Reading a Glutaredoxin Surface Through a Two-Helix Binder

A phenylalanine in one strand of this target, with leucines from a neighboring helix close by, forms a greasy patch, and glutamates on that same helix give it an acidic rim. The target is glutaredoxin, a member of a family of small proteins that carry out thiol-disulfide chemistry. The chain used here may be only one domain of it.

Target sequence: MSDFDQVPGEEPQVDERPRVTVYVKPSGKGLPVCQGCKATLRKLDEAGIPHNKIIVHDDHLELIDELKREATALGVACEMPFVHVYYPATTDETTWFGYQPDKINKLKEDHS

The binder is a 69-residue miniprotein whose helices 1 and 2 meet the target.

Starting binder sequence: MEDEDEEYELEELARIYRALLAAFRALIEALQENKGDDGRIILYQVMYFRIWREYRKLAKKLRKKKRAA

The two are predicted to dock like this:
């Protein structure tokens, strides 16, 4: 019953879990199925890994250019999905293209 | 020579890049949490990738200078 709003202050809200962003092709009727996108999103969901999804449309020309540059840097084809992981605790970042379940499995270890 | 000054300047630039990347991540996350303005999220993500690429080049250069020393 007591109301003790003594100090309007910040509470510590530190989330050190990796930040995951998945770039996917558009989906829907009349569009090709991106199987790698579908498998990646399902595996992340099954592993309980929070993630953001960004749908990369054909008119997102500059973003597509950046993704192509990343694929070139990795020495691979620019085949979706693109996955970007940021680790707040270490400020490290890692990326990959395509469905890579071994990398998602490692990501699950880092979430626990 | 001036190798010590160059390394110090590169380390300061790296620190600035990390702060800028953190700011862009926070901005993108805030936009996604509120309403998701896809146009601004896409723009800021493009800017983030460009800054991140430059930071990786800088970090690689610093790693090489530390090994050579």
């Amino acid at each position: 019953m007591s109301d003790f709003d003594q100090v309007p202050g910040e509470e510590p809200q530190v989330d050190e879990r990796p930040r995951v962003t998945v770039y996917v092709k558009p989906s829907g009727k009349g569009l090709p199925v991106c199987q790698g996108c579908k498998a990646t999103l399902r595996k992340l969901d099954e592993a309980g890994i929070p993630h953001n999804k960004i749908i990369v449309h054909d008119d997102h020309l500059e973003l597509i250019d950046e993704l192509k540059r990343e694929a070139t840097a990795l020495g691979v084809a620019c085949e979706m999905p693109f996955v970007h992981v940021y680790y707040p605790a270490t400020t490290d970042e890692t990326t990959w293209f395509g469905y890579q379940p071994d990398k998602i499995n490692k990501l699950k270890e880092d979430h626990s | 020579m001036e190798d010590e000054d160059e390394e110090y300047e590169l380390e300061e630039l790296a620190r600035i890049y990390r702060a800028l990347l953190a700011a862009f991540r926070a901005l993108i996350e805030a936009l996604q949490e509120n309403k998701g303005d896809d146009g601004r999220i896409i723009l800021y993500q493009v800017m983030y990738f460009r800054i991140w690429r430059e930071y990786r080049k800088l970090a690689k250069k610093l790693r090489k200078k530390k090994r050579a020393a």

In the target, the patch is Phe82 with Leu63 and Leu67, and the rim includes Glu62, Glu66 and Glu70. Nearby strands add Arg19, Tyr23, His84, Tyr86 and Glu93. Every structure here is a computed model, and whether a change helps, hurts or leaves binding alone was likewise judged by computation, not by experiment. Each variant is made from the working design, meaning the best one so far.

We need a binder at least as good as the working design. Does the variant with Arg25 to Lys and Phe49 to Glu clear that bar? No, it is predicted to fall far short. In the working design, helix 1's Arg25 hydrogen-bonds to target Tyr86 and pairs with Glu93, while helix 2's Phe49 packs against Tyr23, Leu63, Glu66, Leu67 and Phe82. The model of the variant gives no dependable interface. A likely reason is that Glu49 puts a negative charge among greasy residues and near the target's own Glu66, though the Lys25 mutation came with it.

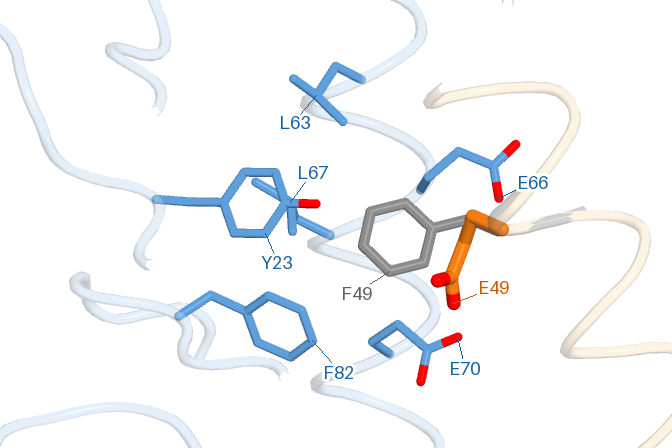
Binder Phe49 to Glu, laid onto the earlier design's pose, with the old side chain gray, the new one orange, and target Tyr23, Leu63, Glu66, Leu67, Glu70 and Phe82 blue. The close-ups each come from a single predicted structure, whose polar contacts are dashed; the text goes by what most predictions agree on, which may be fewer bonds.

Do Ile41 to Val and Arg50 to Glu together improve complementarity with the target? No, predicted binding becomes far worse. Ile41, on helix 2, has no steady target contact to lose. Arg50, on the same helix, packs on target Glu66 and forms a salt bridge with it. The variant's pose cannot be trusted in detail, but glutamate facing glutamate should repel where arginine attracted.

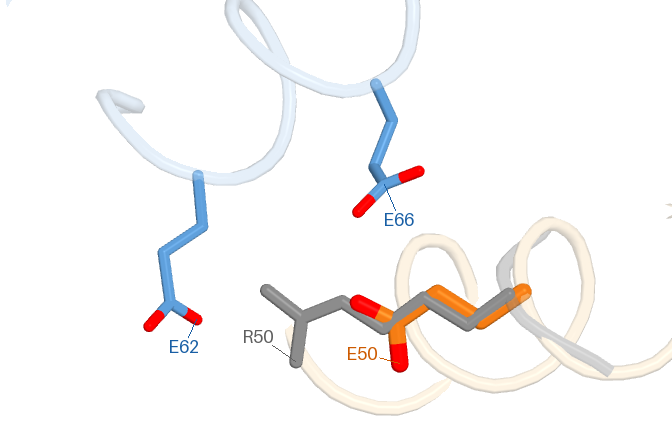
Binder Arg50 to Glu, laid onto the earlier design's pose, with target Glu62 and Glu66.

What do Trp52 to Ile and Arg56 to Trp do to the binder's affinity? They lower it greatly, according to the prediction. On helix 2, Trp52 packs on target His84, Glu93 and Thr95 and hydrogen-bonds to Glu93, and Arg56 pairs with Glu70. Neither replacement can repeat those polar contacts: isoleucine has no hydrogen-bonding side chain, and tryptophan has no charge. That probably matters, but no reliable pose shows what replaced them, and the two mutations cannot be separated.

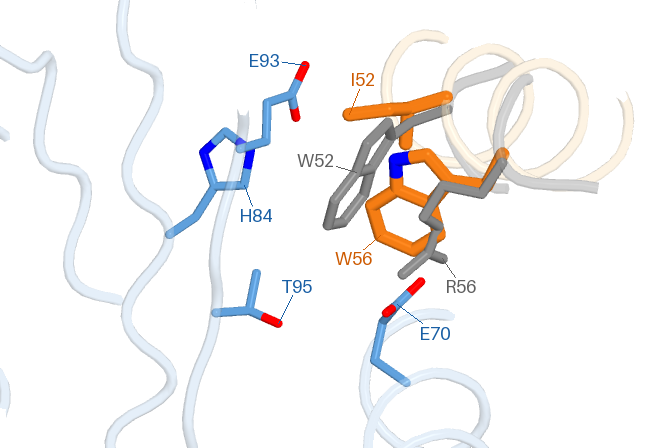
Binder Trp52 to Ile and Arg56 to Trp, laid onto the earlier design's pose, with target Glu70, His84, Glu93 and Thr95.

How would Glu29 to Ala and Ile42 to Arg change the binder's engagement with the target? They are predicted to weaken it. Glu29, on helix 1, gives up its salt bridge with target Arg19, since alanine is uncharged. On helix 2, Ile42 had packed on His60 and Leu63; Arg42 keeps His60 and hydrogen-bonds to the backbone of Asp59, but loses Leu63. Binder Gln45 also loses its hydrogen bond to Tyr23. The new polar contact probably does not repay these losses.

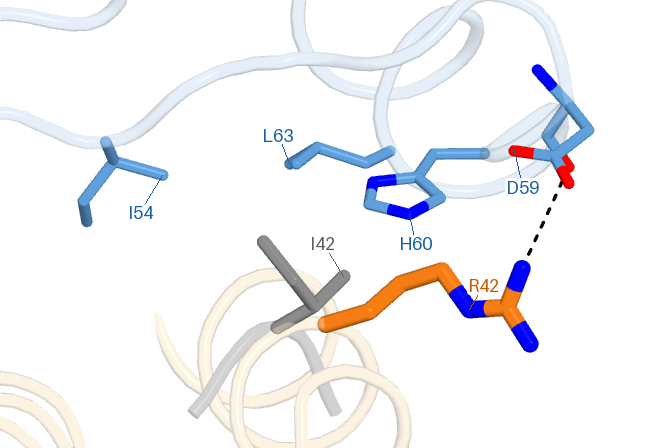
Binder Ile42 to Arg, with target Ile54, Asp59, His60 and Leu63.

Were the binder to carry Gln45 to Lys and Phe49 to Arg, how would it fare against the working design? Likely far worse, by the model's reckoning. Gln45 hydrogen-bonds to target Tyr23 and packs on it; Phe49 still fills the patch around Leu63, Leu67 and Phe82. No trustworthy pose survives. Two positive charges beside largely greasy and aromatic surface are a plausible cause, and Arg49 has Glu66 nearby without any evident rescue.

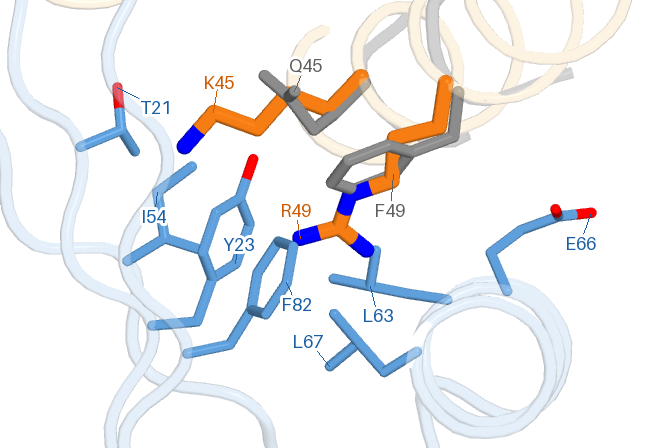
Binder Phe49 to Arg and Gln45 to Lys, laid onto the earlier design's pose, with target Thr21, Tyr23, Ile54, Leu63, Glu66, Leu67 and Phe82.

Does the variant with Phe49 to Leu and Ala59 to Lys at least equal the working design? Yes, and it is predicted to surpass it. Leu49 keeps target Tyr23 and Glu66 but gives up Leu63, Leu67 and Phe82. Further along helix 2, Ala59 touched nothing steadily, whereas Lys59 forms a salt bridge with Asp92. Binder Arg56 also gains a salt bridge with Glu93, while Arg25 and Glu29 lose theirs. The added charge pairing may outweigh the lost packing, but the gain belongs to the pair. Both mutations join the working design.

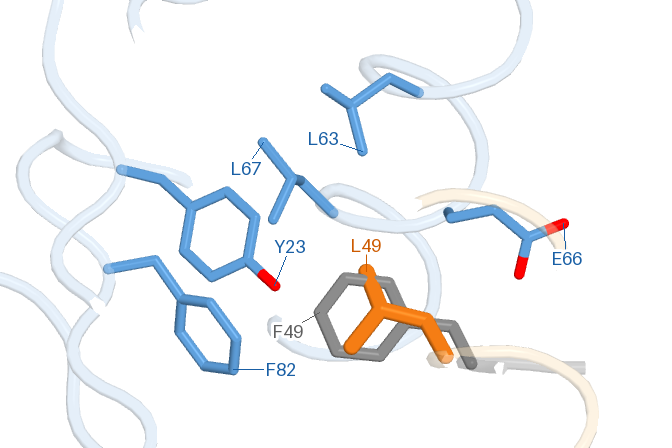
Binder Phe49 to Leu, with target Tyr23, Leu63, Glu66, Leu67 and Phe82.

Do Glu29 to Trp and Arg56 to Val make a better match to the target? No, predicted binding is far worse. Glu29 now makes only slight contact with target Arg19, so little is at stake there beyond whether a bulky tryptophan can be accommodated. Arg56 pairs with both Glu70 and Glu93, and valine, being uncharged, cannot. That loss is the clearer suspect, although the variant has no dependable pose.

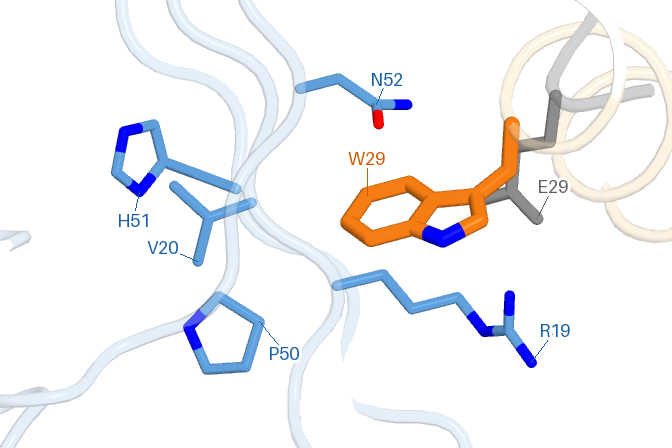
Binder Glu29 to Trp, with target Arg19, Val20, Pro50, His51 and Asn52.

What is the effect of Ile42 to Leu and Trp52 to Arg on affinity? A large predicted drop. Leu42 packs on target His60 and Leu63 just as isoleucine did. Arg52 gains salt bridges with Glu70 and Glu93 and keeps His84, but loses Tyr86; elsewhere, binder Leu49 loses its packing on Tyr23. The contact list alone does not explain so large a fall. Perhaps the new charge pairs cost more than they return.

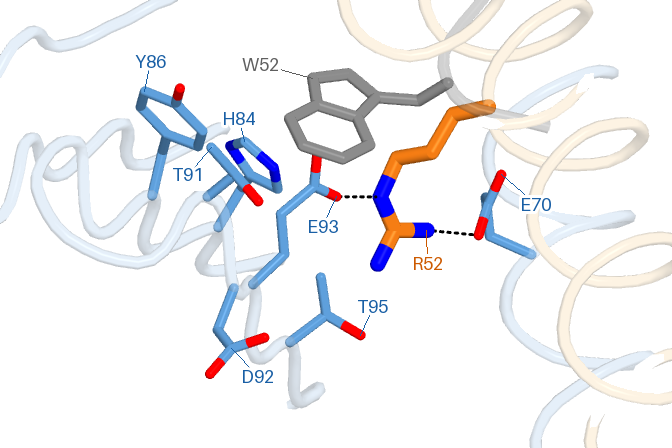
Binder Trp52 to Arg, with target Glu70, His84, Tyr86, Thr91, Asp92, Glu93 and Thr95.

How would Gly36 to Pro and Trp52 to Met alter engagement? The prediction is that they strengthen it. Gly36 lies in a loop with no steady target contact, before or after. Met52 gives up target His84 and Tyr86 but packs on Glu93 and Thr95. Nearby, binder Arg25 regains its hydrogen bond to Tyr86, Glu29 its salt bridge with Arg19, and Val46 adds Glu66. Methionine's flexible, uncharged chain may suit this spot, and proline may stiffen the loop; the data do not divide the credit. Both mutations are carried forward.

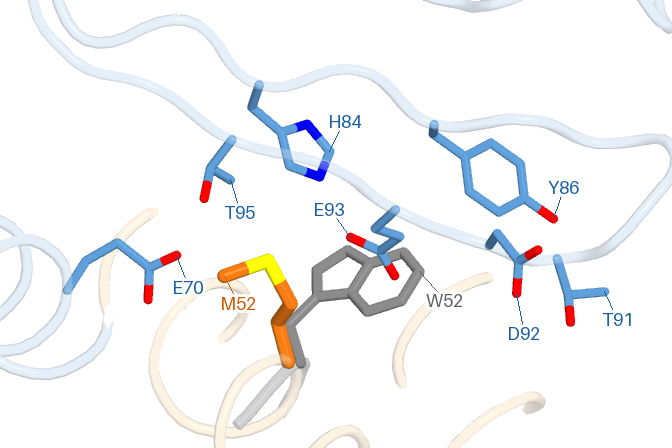
Binder Trp52 to Met, with target Glu70, His84, Tyr86, Thr91, Asp92, Glu93 and Thr95.

If the binder carried Ile42 to Leu and Arg53 to Lys, how would it compare with the working design? Likely far worse. Leu42 again keeps target His60 and Leu63. Arg53, on helix 2, had hydrogen-bonded to the backbone of Glu66, paired with Glu66 and Glu70, and packed on Arg69; Lys53 retains only the Glu66 salt bridge. Lysine has the charge but fewer hydrogen-bonding groups than arginine, a likely part of the loss.

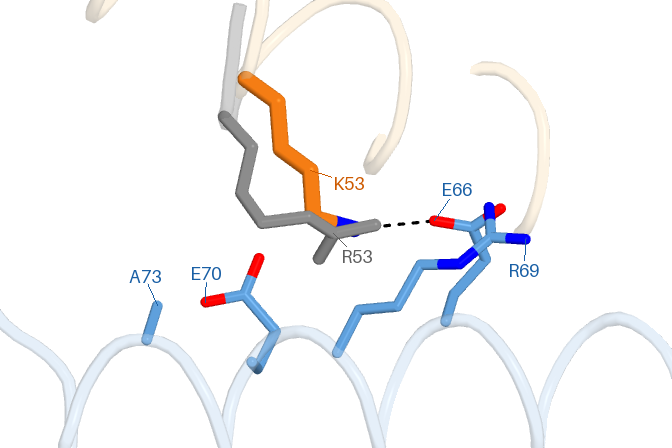
Binder Arg53 to Lys, with target Glu66, Arg69, Glu70 and Ala73.

Can the variant with Leu21 to Arg and Arg50 to Glu match the working design or better? No, it is predicted to fall far short. Helix 1's Leu21 only grazes target Glu93, and Arg21 only grazes Tyr86 and Thr91. At position 50, a salt bridge with Glu66 becomes a clash of like charges, even though the packing remains. That repulsion is the most direct explanation on offer.

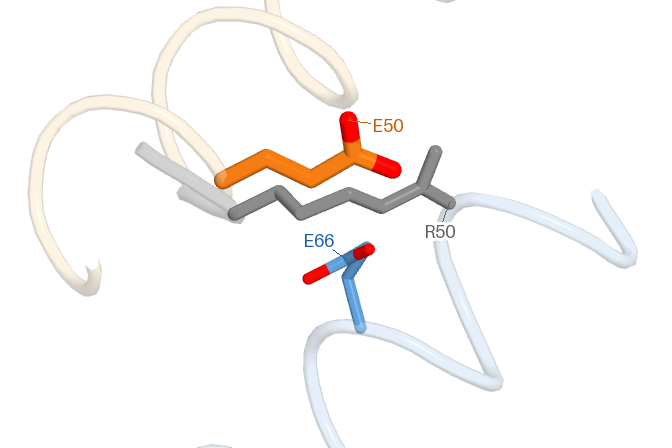
Binder Arg50 to Glu, with target Glu66.

Do Tyr48 to Ala and Arg56 to Gly improve the fit? No, predicted binding worsens greatly. On helix 2, Tyr48 packs on target His84 and Glu93 and hydrogen-bonds to Glu93; Ala48 reaches nothing steadily. Arg56 loses its salt bridge with Glu70, and glycine makes no contact in its place. Two sizeable side chains vanish together, so their shares of the damage remain unknown.

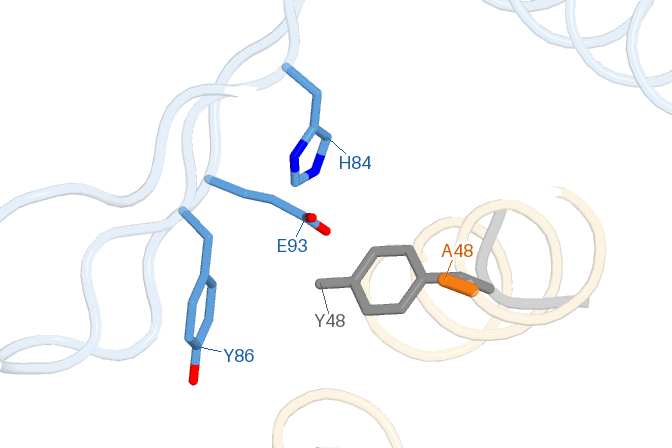
Binder Tyr48 to Ala, with target His84, Tyr86 and Glu93.

What do Leu21 to Ala and Tyr48 to Phe do to affinity? They raise it, by prediction. Phe48 loses the hydrogen bond to target Glu93 but keeps packing on His84 and adds Tyr86. Ala21 makes only glancing contact with Tyr86 and Thr91. Binder Met52 now packs on Tyr86 as well, and Leu49 on His84. Aromatic packing probably compensates for the missing hydroxyl, though the smaller residue at 21 may contribute. The working design takes up both mutations.

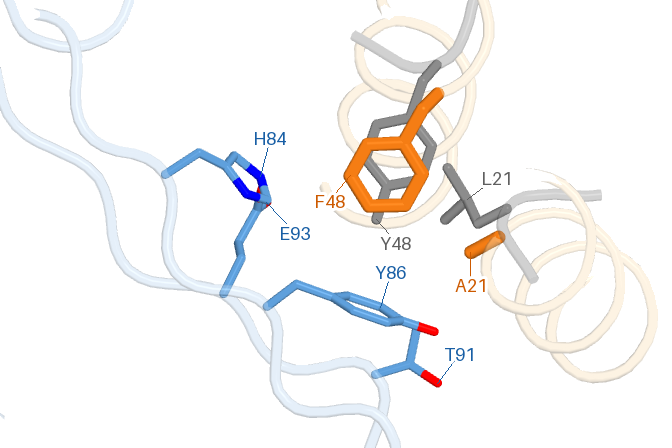
Binder Tyr48 to Phe and Leu21 to Ala, with target His84, Tyr86, Thr91 and Glu93.

How would Leu20 to Ile and Ala26 to Lys change engagement? They are expected to leave it about the same. Both positions lie on helix 1, and neither makes a steady target contact before or after mutation. With nothing gained or lost at the interface, a level result is unsurprising. The working design stays as it was.

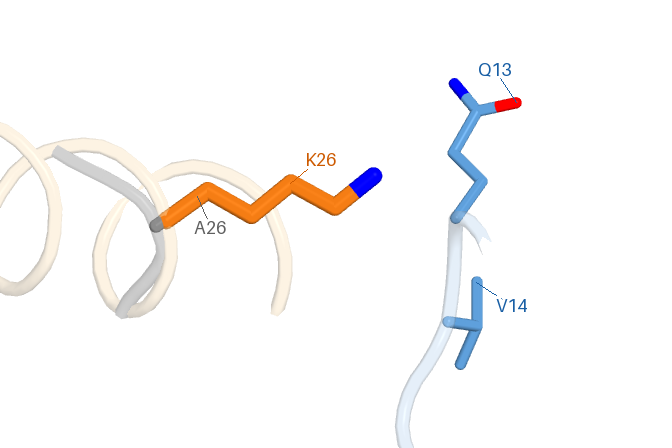
Binder Ala26 to Lys, with target Gln13 and Val14.

With Arg25 to Ile and Val46 to Leu, how would the binder fare beside the working design? Likely worse. Yet Ile25 still packs on target Arg19 and Tyr86, and Leu46 on Glu62, Leu63 and Glu66, exactly as their predecessors did. Elsewhere, binder Arg53 loses its salt bridge with Glu70 and Met52 its packing on Thr91, while Tyr55 gains a hydrogen bond to Thr91. These mixed shifts do not clearly account for the result.

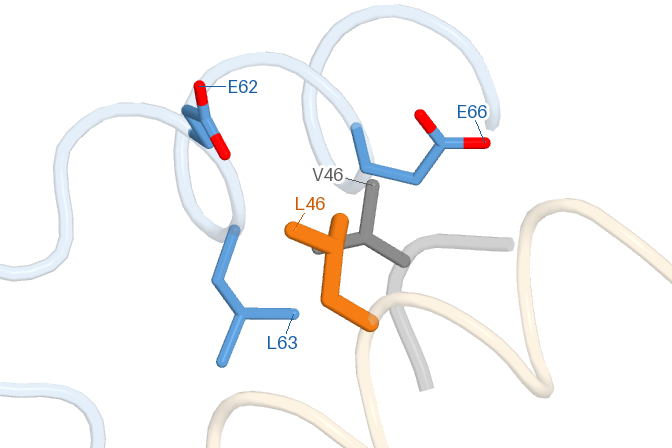
Binder Val46 to Leu, with target Glu62, Leu63 and Glu66.

Would Phe48 to Met and Arg50 to Glu give a binder as good as the working design? No, the prediction puts it far behind. The binder's pose shifts. Met48 leaves target His84 and Tyr86 and only grazes Tyr23, while Glu50 again sits against Glu66 with like charge. Lost aromatic packing and new repulsion probably both hurt, but this variant cannot apportion them.

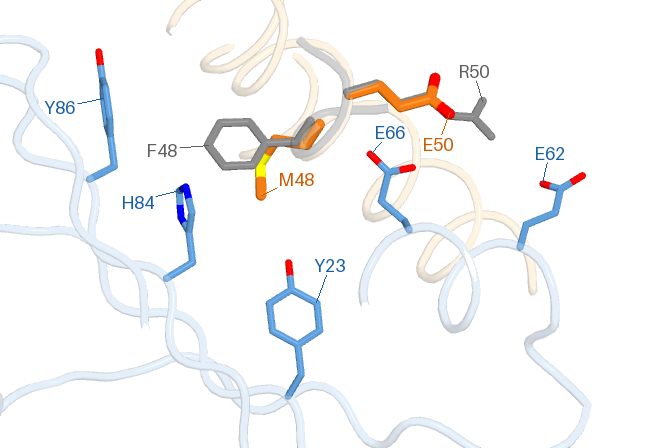
Binder Arg50 to Glu and Phe48 to Met, with target Tyr23, Glu62, Glu66, His84 and Tyr86.

Do Gln45 to Phe and Arg56 to His improve complementarity? No, predicted binding is far worse. Gln45 hydrogen-bonds to target Tyr23 and packs on Ile54; phenylalanine's side chain cannot make that hydrogen bond. Arg56 pairs with Glu70 and Glu93, and histidine carries positive charge less reliably. Either change could do harm, and there is no dependable pose to choose between them.

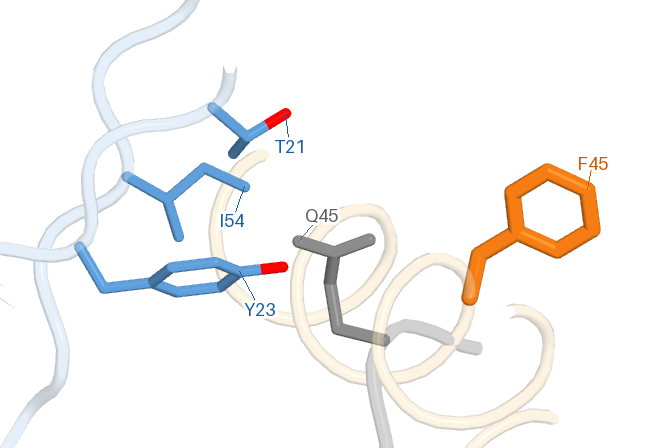
Binder Gln45 to Phe, with target Thr21, Tyr23 and Ile54.

The best design overall is therefore the working design that carries Leu21 to Ala, Gly36 to Pro, Tyr48 to Phe, Phe49 to Leu, Trp52 to Met and Ala59 to Lys. It is predicted to be far better than the start.

Final binder sequence: MEDEDEEYELEELARIYRALAAAFRALIEALQENKPDDGRIILYQVMFLRIMREYRKLKKKLRKKKRAA

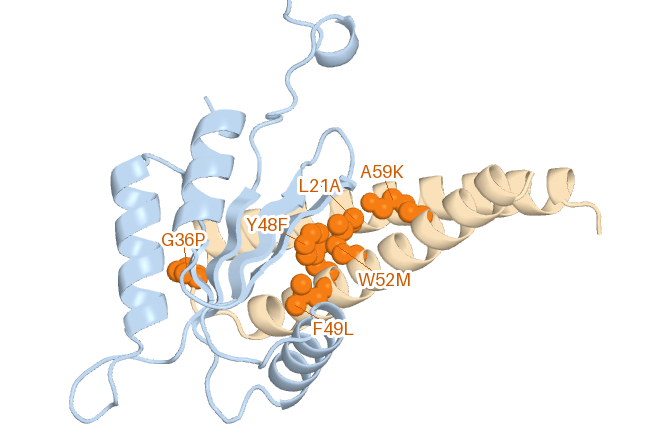
The whole final complex, with the target pale blue, the binder pale orange, and the side chains that differ from the start shown as orange spheres.

What does this target want from a binder? Above all, the predictions favor positive charge facing its acidic helix. Arginine at 50 answers target Glu66, and glutamate there fared far worse in all three variants, always with a second mutation present. Arginine at 53 spans Glu66 and Glu70, and even lysine looked like a poor substitute, though it was tried alongside a change at 42. Arginine at 56 reaches Glu70 and Glu93; tryptophan, valine, glycine and histidine all accompanied large losses. Lysine at 59 can meet Asp92.

Between those charges, the predictions favor a fitted, mostly uncharged surface. Position 48 wants an aromatic ring against His84 and Tyr86, with phenylalanine serving well and alanine or methionine doing poorly in their pairs. Position 49 appears to want a greasy side chain, leucine in the best design, and not a charged one. Position 52 accepts methionine, while isoleucine and arginine came with large losses. Glutamine at 45 suits Tyr23 and Ile54 better than lysine or phenylalanine seemed to. Isoleucine at 42 covers His60 and Leu63; arginine came with a loss, and so did leucine, despite keeping the same contacts. On helix 1, glutamate at 29 can pair with Arg19, and keeping arginine at 25 is the safer choice. The things to avoid are negative charge near Glu66, lost arginines along the acidic helix, and the assumption that a longer contact list means a better binder.